Scientist: The target is a sensory transduction histidine kinase from Rhodospirillales, or possibly one domain of it.

Target sequence: MVAALMDVIPHPIFFKGRDGRYLGCNSHFCQMLGYGYEEVVGKTVFEIAPSNLAQVYHEADLKLMEAGGTQCYASSVKYGDGLTRRGVFFKSVFHDKDGAPAGLVGMFYPMEFMLHVIDM

Starting nanobody: QVQLVESGGGSVQAGGSLRLSCAASGSISDFLVAGWFRQAPGKEREGVAALLNSDGSTYYANSVKGRFTVSLDNAKNTVYLQMNSLKPEDTALYYCAALASASGPSSSYSDLFYWGQGTQVTVSA

In silico complex, binder last:
Amino acid sequence: MVAALMDVIPHPIFFKGRDGRYLGCNSHFCQMLGYGYEEVVGKTVFEIAPSNLAQVYHEADLKLMEAGGTQCYASSVKYGDGLTRRGVFFKSVFHDKDGAPAGLVGMFYPMEFMLHVIDM
Amino acid sequence: QVQLVESGGGSVQAGGSLRLSCAASGSISDFLVAGWFRQAPGKEREGVAALLNSDGSTYYANSVKGRFTVSLDNAKNTVYLQMNSLKPEDTALYYCAALASASGPSSSYSDLFYWGQGTQVTVSA
């Protein structure tokens, strides 16, 4: 799925492979971090986020990939403007054609936008 | 498992105050976000206030900032909305809502959202 199609959703969207490396993201994710698309793809969270936050994301991703299904938890993201903002991660496992876990898709929903949609 | 029940609505003159309560019948210690929404006749439902349970941070719609305060009492499983300096445009049906945390093989994101039945607030000029 091309990142431009994911831009219909007005929130940062990303997806990662089993190895924890970004496979893609939408433009809202790039805007959030202050990176271009090509600067994100292939990177780990440790290469693009502060180490304490990256550790939280990494540990959450390991739990999600091991257990399967969905994940919804509060965290923070350091934006490209240097400010750290609170919000909620929504993540789900996706599977390959053989039904094996292949990675995860995620969205970060900043606290300031939580008033727009809770009932989806 | 969890039910949200609003109370405290009613009629008040402009400039007045009301305090809404939202009682949760289950544990809400697993909720990530609790908040209030409102819907006026003929309009779409809009967010009013939200509270992030993990650190107590709050967020408000611009139309209510400085007038409304959201709070959470985890010991009573109750979310509050203190509404001061009420205006006729605050007239609406007010809903309590919550977003639960999830980890593992949950069925869908729609199972994480909880809504109350609503309580009416009417502000007369």
């Amino acid at each position: 799925m091309v990142a431009a199609l994911m831009d219909v959703i007005p929130h940062p969207i990303f997806f990662k492979g089993r190895d924890g490396r970004y496979l893609g993201c939408n433009s809202h994710f790039c805007q959030m971090l202050g990176y271009g698309y090509e600067e994100v793809v292939g990177k780990t969270v440790f290469e693009i986020a502060p180490s304490n936050l990256a550790q939280v994301y990494h540990e959450a991703d390991l739990k999600l990939m091991e257990a399967g299904g969905t994940q919804c938890y509060a965290s923070s993201v350091k934006y490209g403007d240097g400010l750290t903002r609170r919000g909620v991660f929504f993540k789900s496992v996706f599977h390959d054609k053989d039904g094996a876990p292949a990675g995860l898709v995620g969205m970060f929903y900043p606290m300031e936008f939580m008033l727009h949609v809770i009932d989806m | 498992q969890v039910q949200l029940v609003e109370s405290g609505g009613g009629s008040v003159q402009a400039g007045g105050s009301l305090r809404l309560s939202c009682a949760a019948s289950g544990s809400i210690s697993d909720f990530l976000v609790a908040g209030w929404f409102r819907q006026a006749p003929g309009k779409e439902r809009e967010g009013v206030a939200a509270l992030l349970n993990s650190d107590g941070s709050t967020y408000y719609a611009n139309s209510v900032k400085g007038r409304f305060t959201v709070s959470l009492d985890n010991a009573k499983n109750t979310v509050y909305l203190q509404m001061n300096s009420l205006k006729p445009e605050d007239t609406a049906l007010y809903y309590c809502a919550a977003l639960a945390s999830a980890s593992g093989p949950s069925s869908s994101y729609s199972d994480l959202f909880y809504w109350g039945q609503g309580t009416q607030v009417t502000v007369s000029a």

Where is the site?

Colleague: It spans target strands carrying T70, C72, V88 and F90, and a helical region including M111 and I118. Numbering is sequential along each chain. The structures and binding changes we discuss are computed, not measured.

Scientist: Binder A102, in CDR3, makes a backbone hydrogen bond with target C72. What would you expect from A102→Y?

Colleague: Stronger predicted binding, so this becomes the baseline. Tyrosine keeps that bond and lies against target T70, which also gains a hydrogen bond from binder S107. Both additions probably steady the loop.

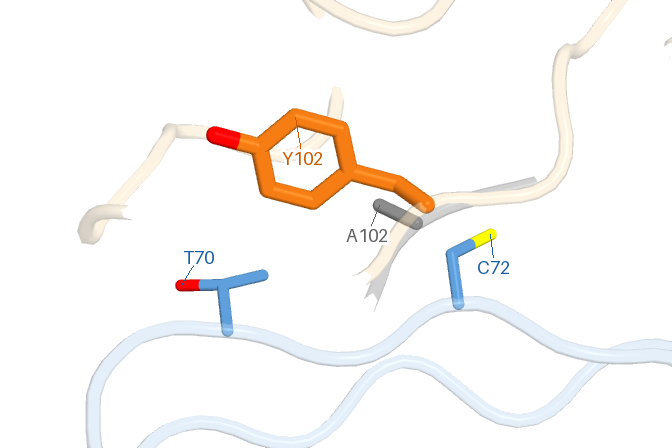
A102→Y beside target T70 and C72, with the old side chain gray, the new one orange and target residues blue. Only one of the repeated predictions is pictured each time, with dashes for its possible hydrogen bonds; only those that persist from model to model count as bonds in the text.

Scientist: Binder G104 pairs its backbone with target T70. What might G104→S do to binding?

Colleague: It is predicted to weaken it greatly, leaving no reliable bound structure. The loop may need a conformation that glycine adopts most easily.

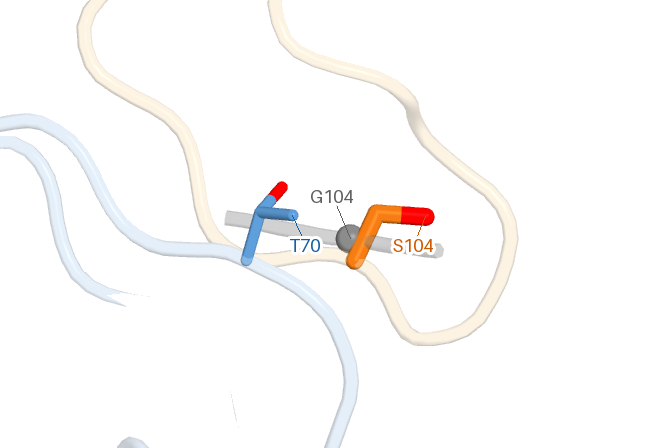
G104→S beside target T70.

Scientist: Binder Y102 contacts target T70 and C72, S103 and S106 graze the target around T70, and Y109 meets target F90. After Y102→S + S103→T + S106→I + Y109→F, is binding tighter or looser?

Colleague: Much looser, the prediction suggests. The binder's placement becomes uncertain, and no single substitution can take the blame.

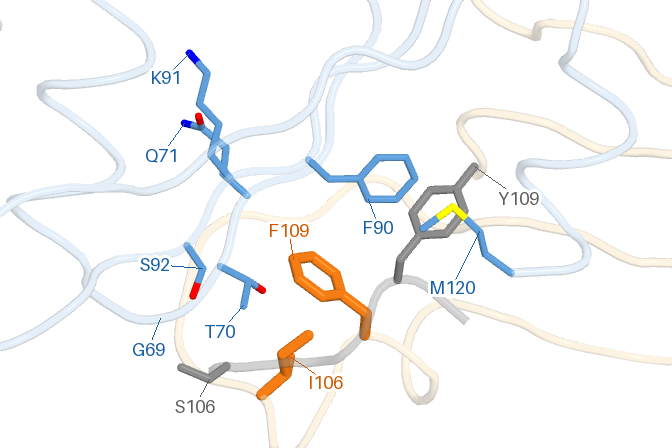
Y109→F and S106→I, with target residues including T70 and F90.

Scientist: Binder S103 only brushes target T70 and Q71. How would you classify S103→T alone?

Colleague: Neutral for predicted affinity, so the baseline stays. Threonine reaches target K63 and Q71 and hydrogen-bonds to the latter. Losses elsewhere, including binder S107's bond to target T70, may offset that.

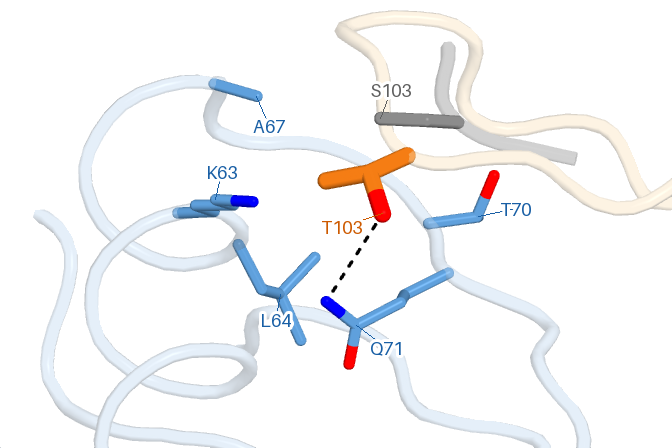
S103→T near target K63, T70 and Q71.

Scientist: Binder Y109 rests against target F90. What should I expect from Y109→V?

Colleague: Expect roughly unchanged binding, and the same baseline. Valine touches target F90 and M120, suggesting that a smaller nonpolar group can serve here.

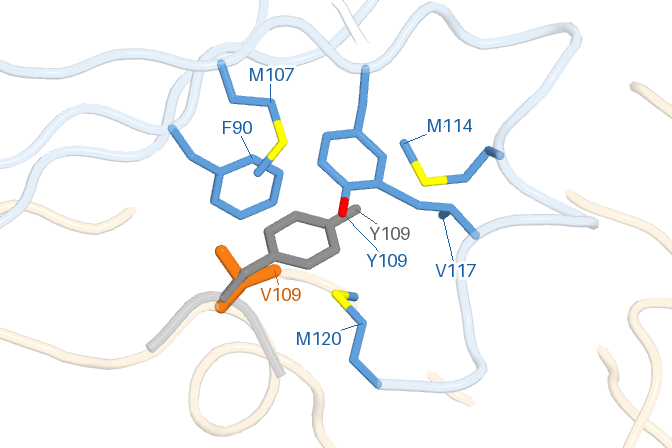
Y109→V near target F90, V117 and M120.

Scientist: Binder L32, in CDR1, touches target C72, Y73 and V88, while Y59, in CDR2, touches target M111. Changing them alongside the tyrosines facing target T70 and F90, what would L32→Q + Y59→H + Y102→T + Y109→N do?

Colleague: Weaken predicted binding sharply. No dependable arrangement emerges. Trading several large packing groups for more polar ones plausibly costs too much hydrophobic contact.

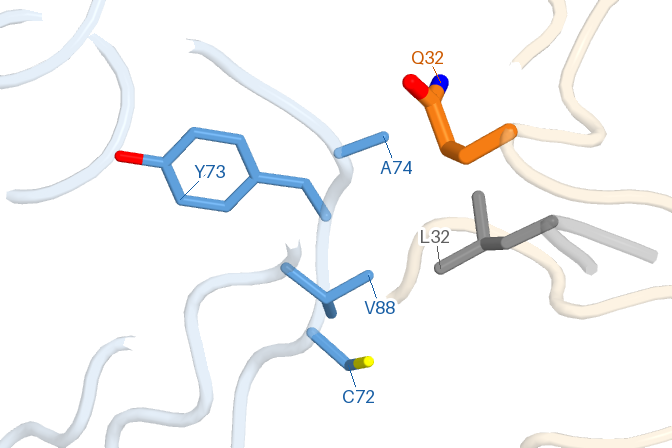
L32→Q beside target C72, Y73, A74 and V88.

Scientist: Back to binder Y109, against target F90. Does Y109→F alone bind more or less tightly?

Colleague: More tightly, by prediction, and it joins the baseline. Phenylalanine contacts target C72, F90, V117 and the target's own Y109. Dropping the hydroxyl probably lets the ring settle into this nonpolar patch, which valine fills less fully.

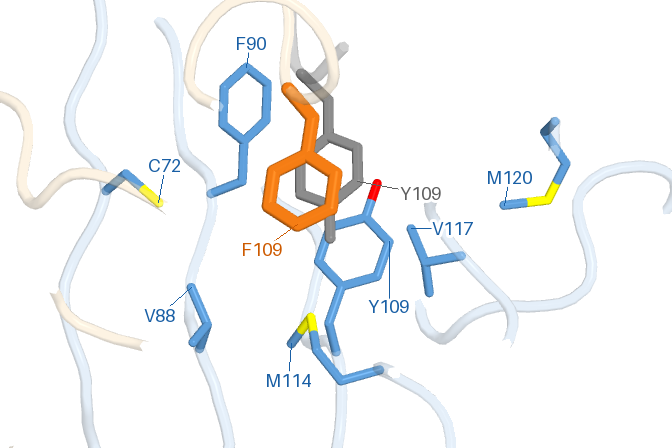
Y109→F among target C72, F90, Y109 and V117.

Scientist: In CDR3, L99 touches target C72 and V88, G104 bonds to target T70, and A100 and P105 skim the same strand region. How would you classify L99→M + A100→M + G104→Y + P105→T?

Colleague: Strongly affinity-reducing, as computed, with no trustworthy structure to inspect. Losing the glycine is a suspect, given G104→S, but the other substitutions could contribute.

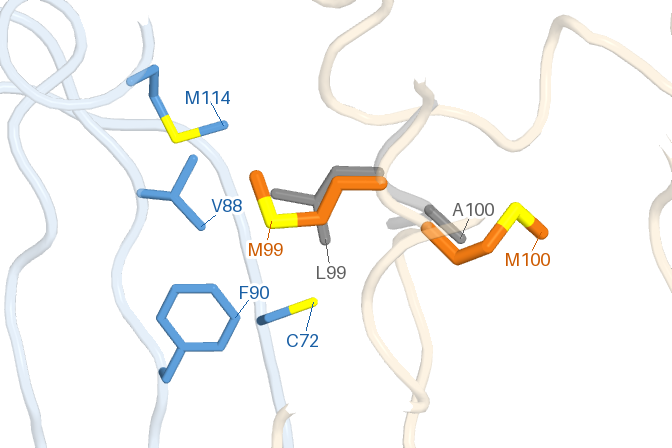
L99→M and A100→M near target C72, V88 and F90.

Scientist: Binder Y102 still covers target T70 and bonds to C72. What would you expect from Y102→N?

Colleague: Expect far weaker binding. The contacts can't be placed reliably, but a short polar amide is presumably a poor replacement for the ring's broad surface.

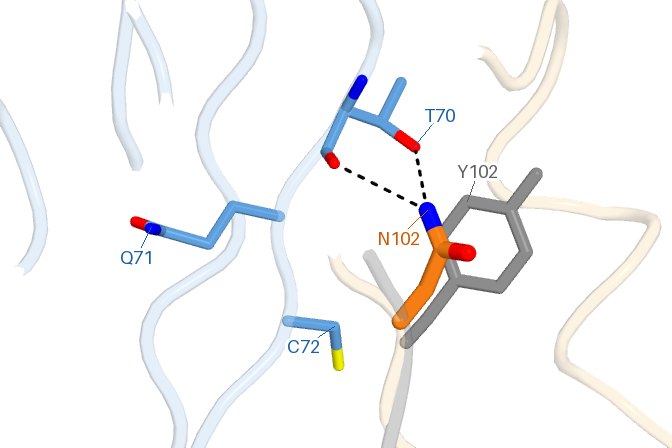
Y102→N beside target T70, Q71 and C72.

Scientist: And from those same contacts, what would Y102→S do?

Colleague: Weaken modelled binding greatly. The backbone bond to target C72 survives, but this position's packing against T70 goes, and binder F37 loses target L115 and I118. The backbone bond alone seems insufficient.

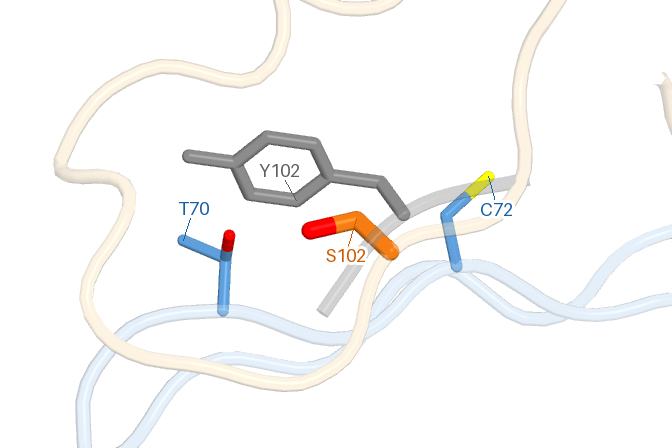
Y102→S beside target T70 and C72.

Scientist: Binder L112, in CDR3, sits against target C72 and F90. After L112→Y, is binding tighter or looser?

Colleague: Far looser in the prediction, without a convincing complex. Tyrosine may be too bulky or polar for that space.

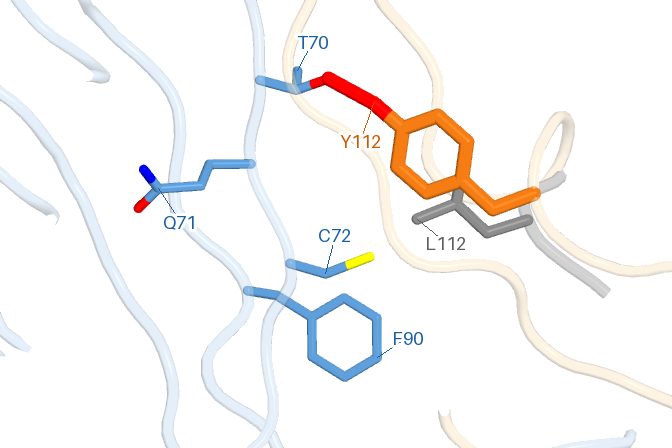
L112→Y near target C72 and F90.

Scientist: Binder L99 spans target C72 and V88. Is L99→M alone enhancing, reducing or neutral?

Colleague: It greatly reduces predicted affinity. Methionine keeps target C72 but loses V88, so leucine's branched shape probably fits better than a flexible chain.

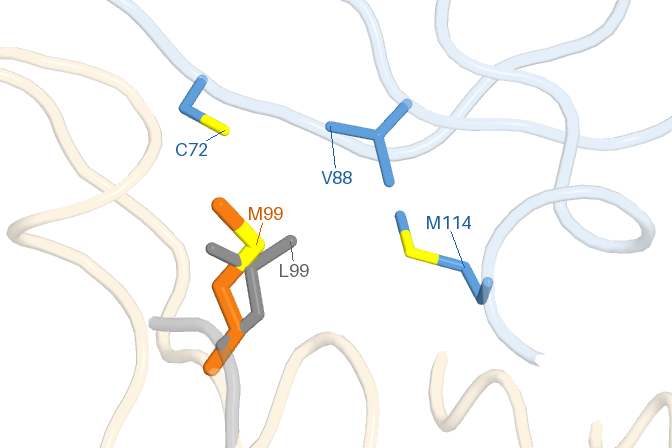
L99→M near target C72, V88 and M114.

Scientist: Binder L32 lies on target C72, Y73 and V88. What do you expect of L32→I?

Colleague: Expect stronger binding, making this the baseline. Isoleucine exchanges target C72 for A74 while keeping Y73 and V88, and binder F37, F109 and F113 gain contacts. Branching nearer the backbone may seat the binder better.

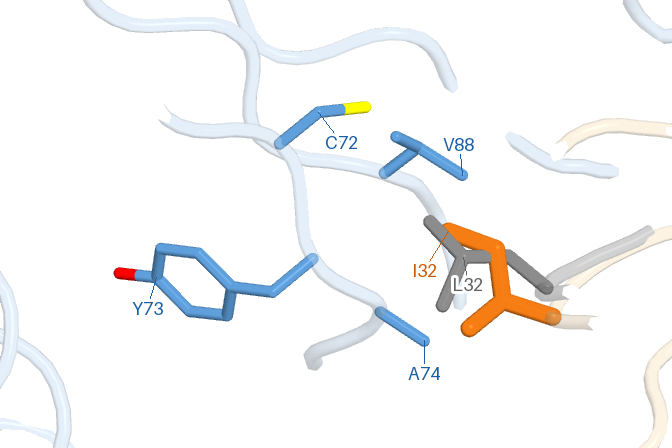
L32→I beside target C72, Y73, A74 and V88.

Scientist: Binder S103 now just grazes target T70. What would S103→T do on this baseline?

Colleague: Probably nothing to predicted binding, so it isn't kept. Threonine again meets target K63 and bonds to Q71, but binder F37 and F109 lose some packing, perhaps cancelling the gain.

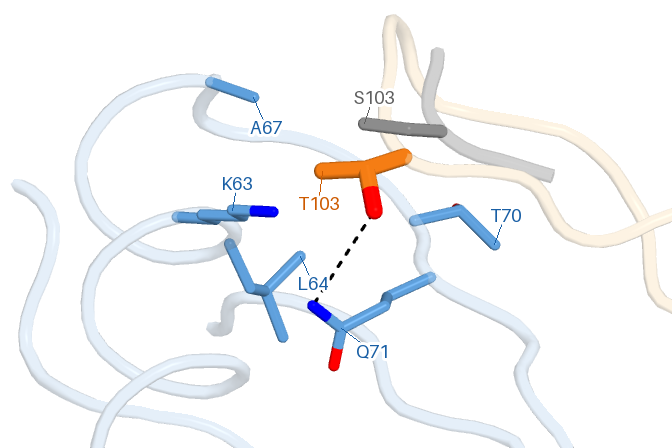
S103→T near target K63, T70 and Q71.

Scientist: Binder S106 lightly touches target G69 and T70. Does S106→R bind more or less tightly?

Colleague: Much less tightly, as modelled. Arginine makes a hydrogen bond involving the backbone with target T70, while binder S107 loses its own. That exchange hardly explains so large a drop.

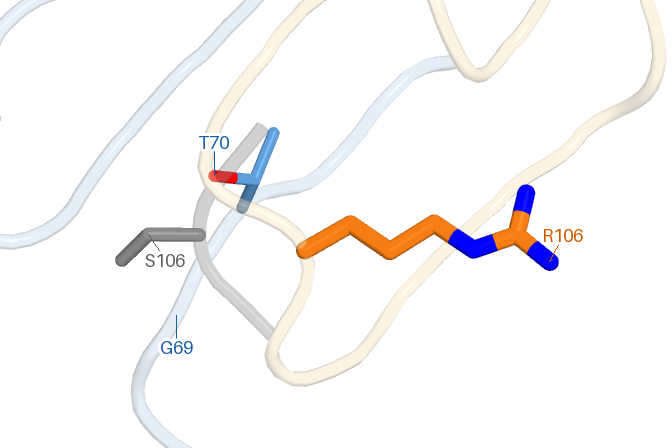
S106→R beside target G69 and T70.

Scientist: How would you classify S106→V, replacing that same lightly engaged serine?

Colleague: Strongly affinity-reducing, by prediction. Valine settles against target T70, but binder Y102 and S107 lose their contacts there. It may displace more useful neighbours.

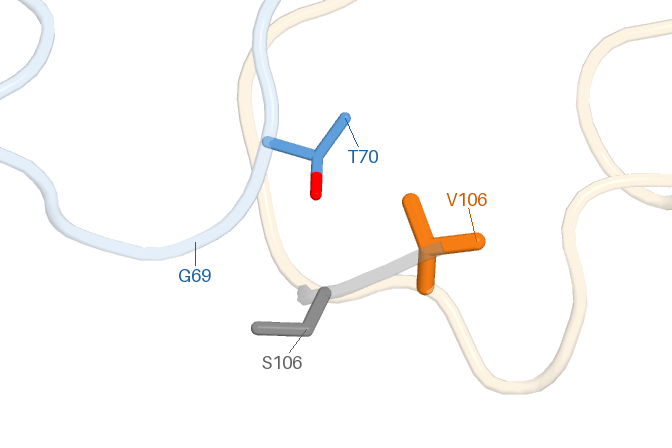
S106→V beside target G69 and T70.

Scientist: Binder N53, in CDR2, has no consistent target contact, S101 skims target C72, and S103 and S106 skim target T70. What would you expect from N53→R + S101→G + S103→T + S106→R?

Colleague: Expect stronger binding, and all four enter the baseline. Binder T103 engages target K63 and Q71, R106 pairs backbones with target T70, and G104 adds a backbone bond to target G69. Binder R53 makes no lasting contact, and G101 very little. Since T103 alone looks neutral and R106 alone harmful, context evidently matters. Glycine might let the loop adjust, but no variant isolates that.

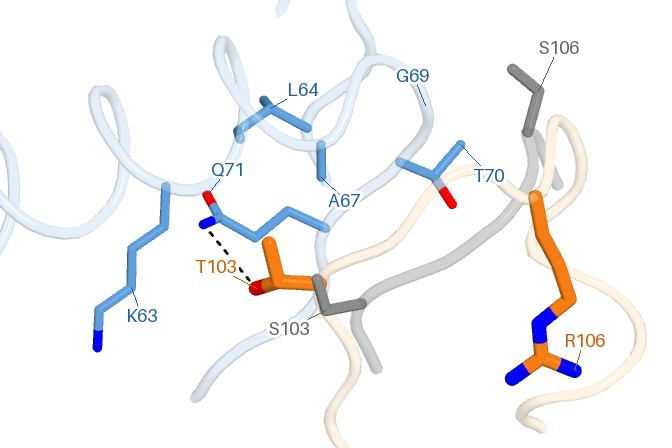
S103→T and S106→R near target K63, G69, T70 and Q71.

Scientist: Binder A34, in CDR1, lacks a stable target contact, while Y102, T103 and R106 together hold target K63 and T70 through C72. What would A34→L + Y102→S + T103→N + R106→V do?

Colleague: Weaken predicted binding, so the baseline stands. Binder N103 still engages target K63 and Q71, but the ring against target T70 is gone, as are position 106's hydrogen bonds and G104's bond to target G69. These losses may share responsibility.

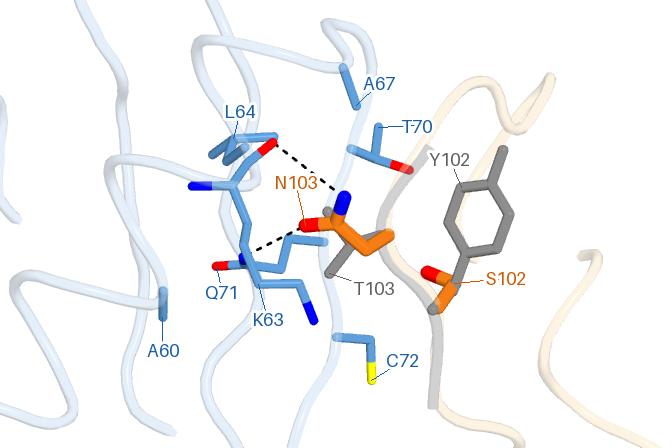
T103→N and Y102→S near target K63, T70, Q71 and C72.

Scientist: Which design comes out best overall?

Colleague: The one carrying L32→I + N53→R + S101→G + A102→Y + S103→T + S106→R + Y109→F. Its predicted binding is far better than the starting nanobody's, and its interface is modelled with confidence.

Final sequence: QVQLVESGGGSVQAGGSLRLSCAASGSISDFIVAGWFRQAPGKEREGVAALLRSDGSTYYANSVKGRFTVSLDNAKNTVYLQMNSLKPEDTALYYCAALAGYTGPRSSFSDLFYWGQGTQVTVSA

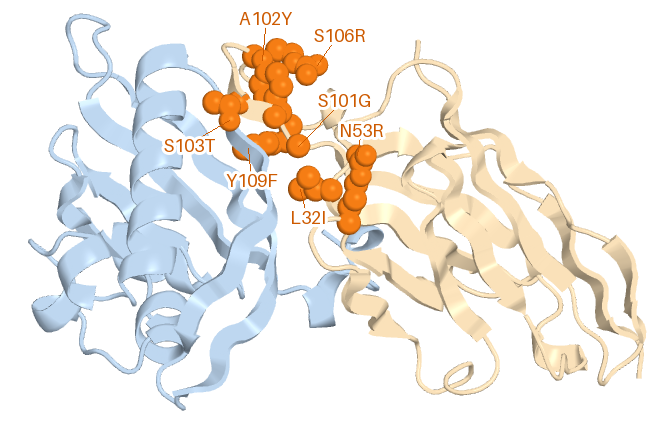
The final complex, with the target pale blue, the binder pale orange and side chains that differ from the start as orange spheres.

Scientist: So what does this target want from a binder?

Colleague: The predictions favor a CDR3 that pairs its backbone with target G69, T70 and C72, with tyrosine at binder position 102 and glycine at 104. They also favor closely fitted nonpolar side chains over the target's strands: isoleucine at binder position 32, leucine at 99 and 112, and phenylalanine at 109. Around this core, binder D55 forms a salt bridge with target R86, and framework F37 and W115 cover target I118, though no variant tests those positions.

They disfavor small polar residues at binder position 102, replacing G104, methionine at 99, tyrosine at 112 and valine at 106. Arginine at 106 is favored only together with its accompanying substitutions, and an extra hydrogen bond from position 103 brings no predicted gain by itself.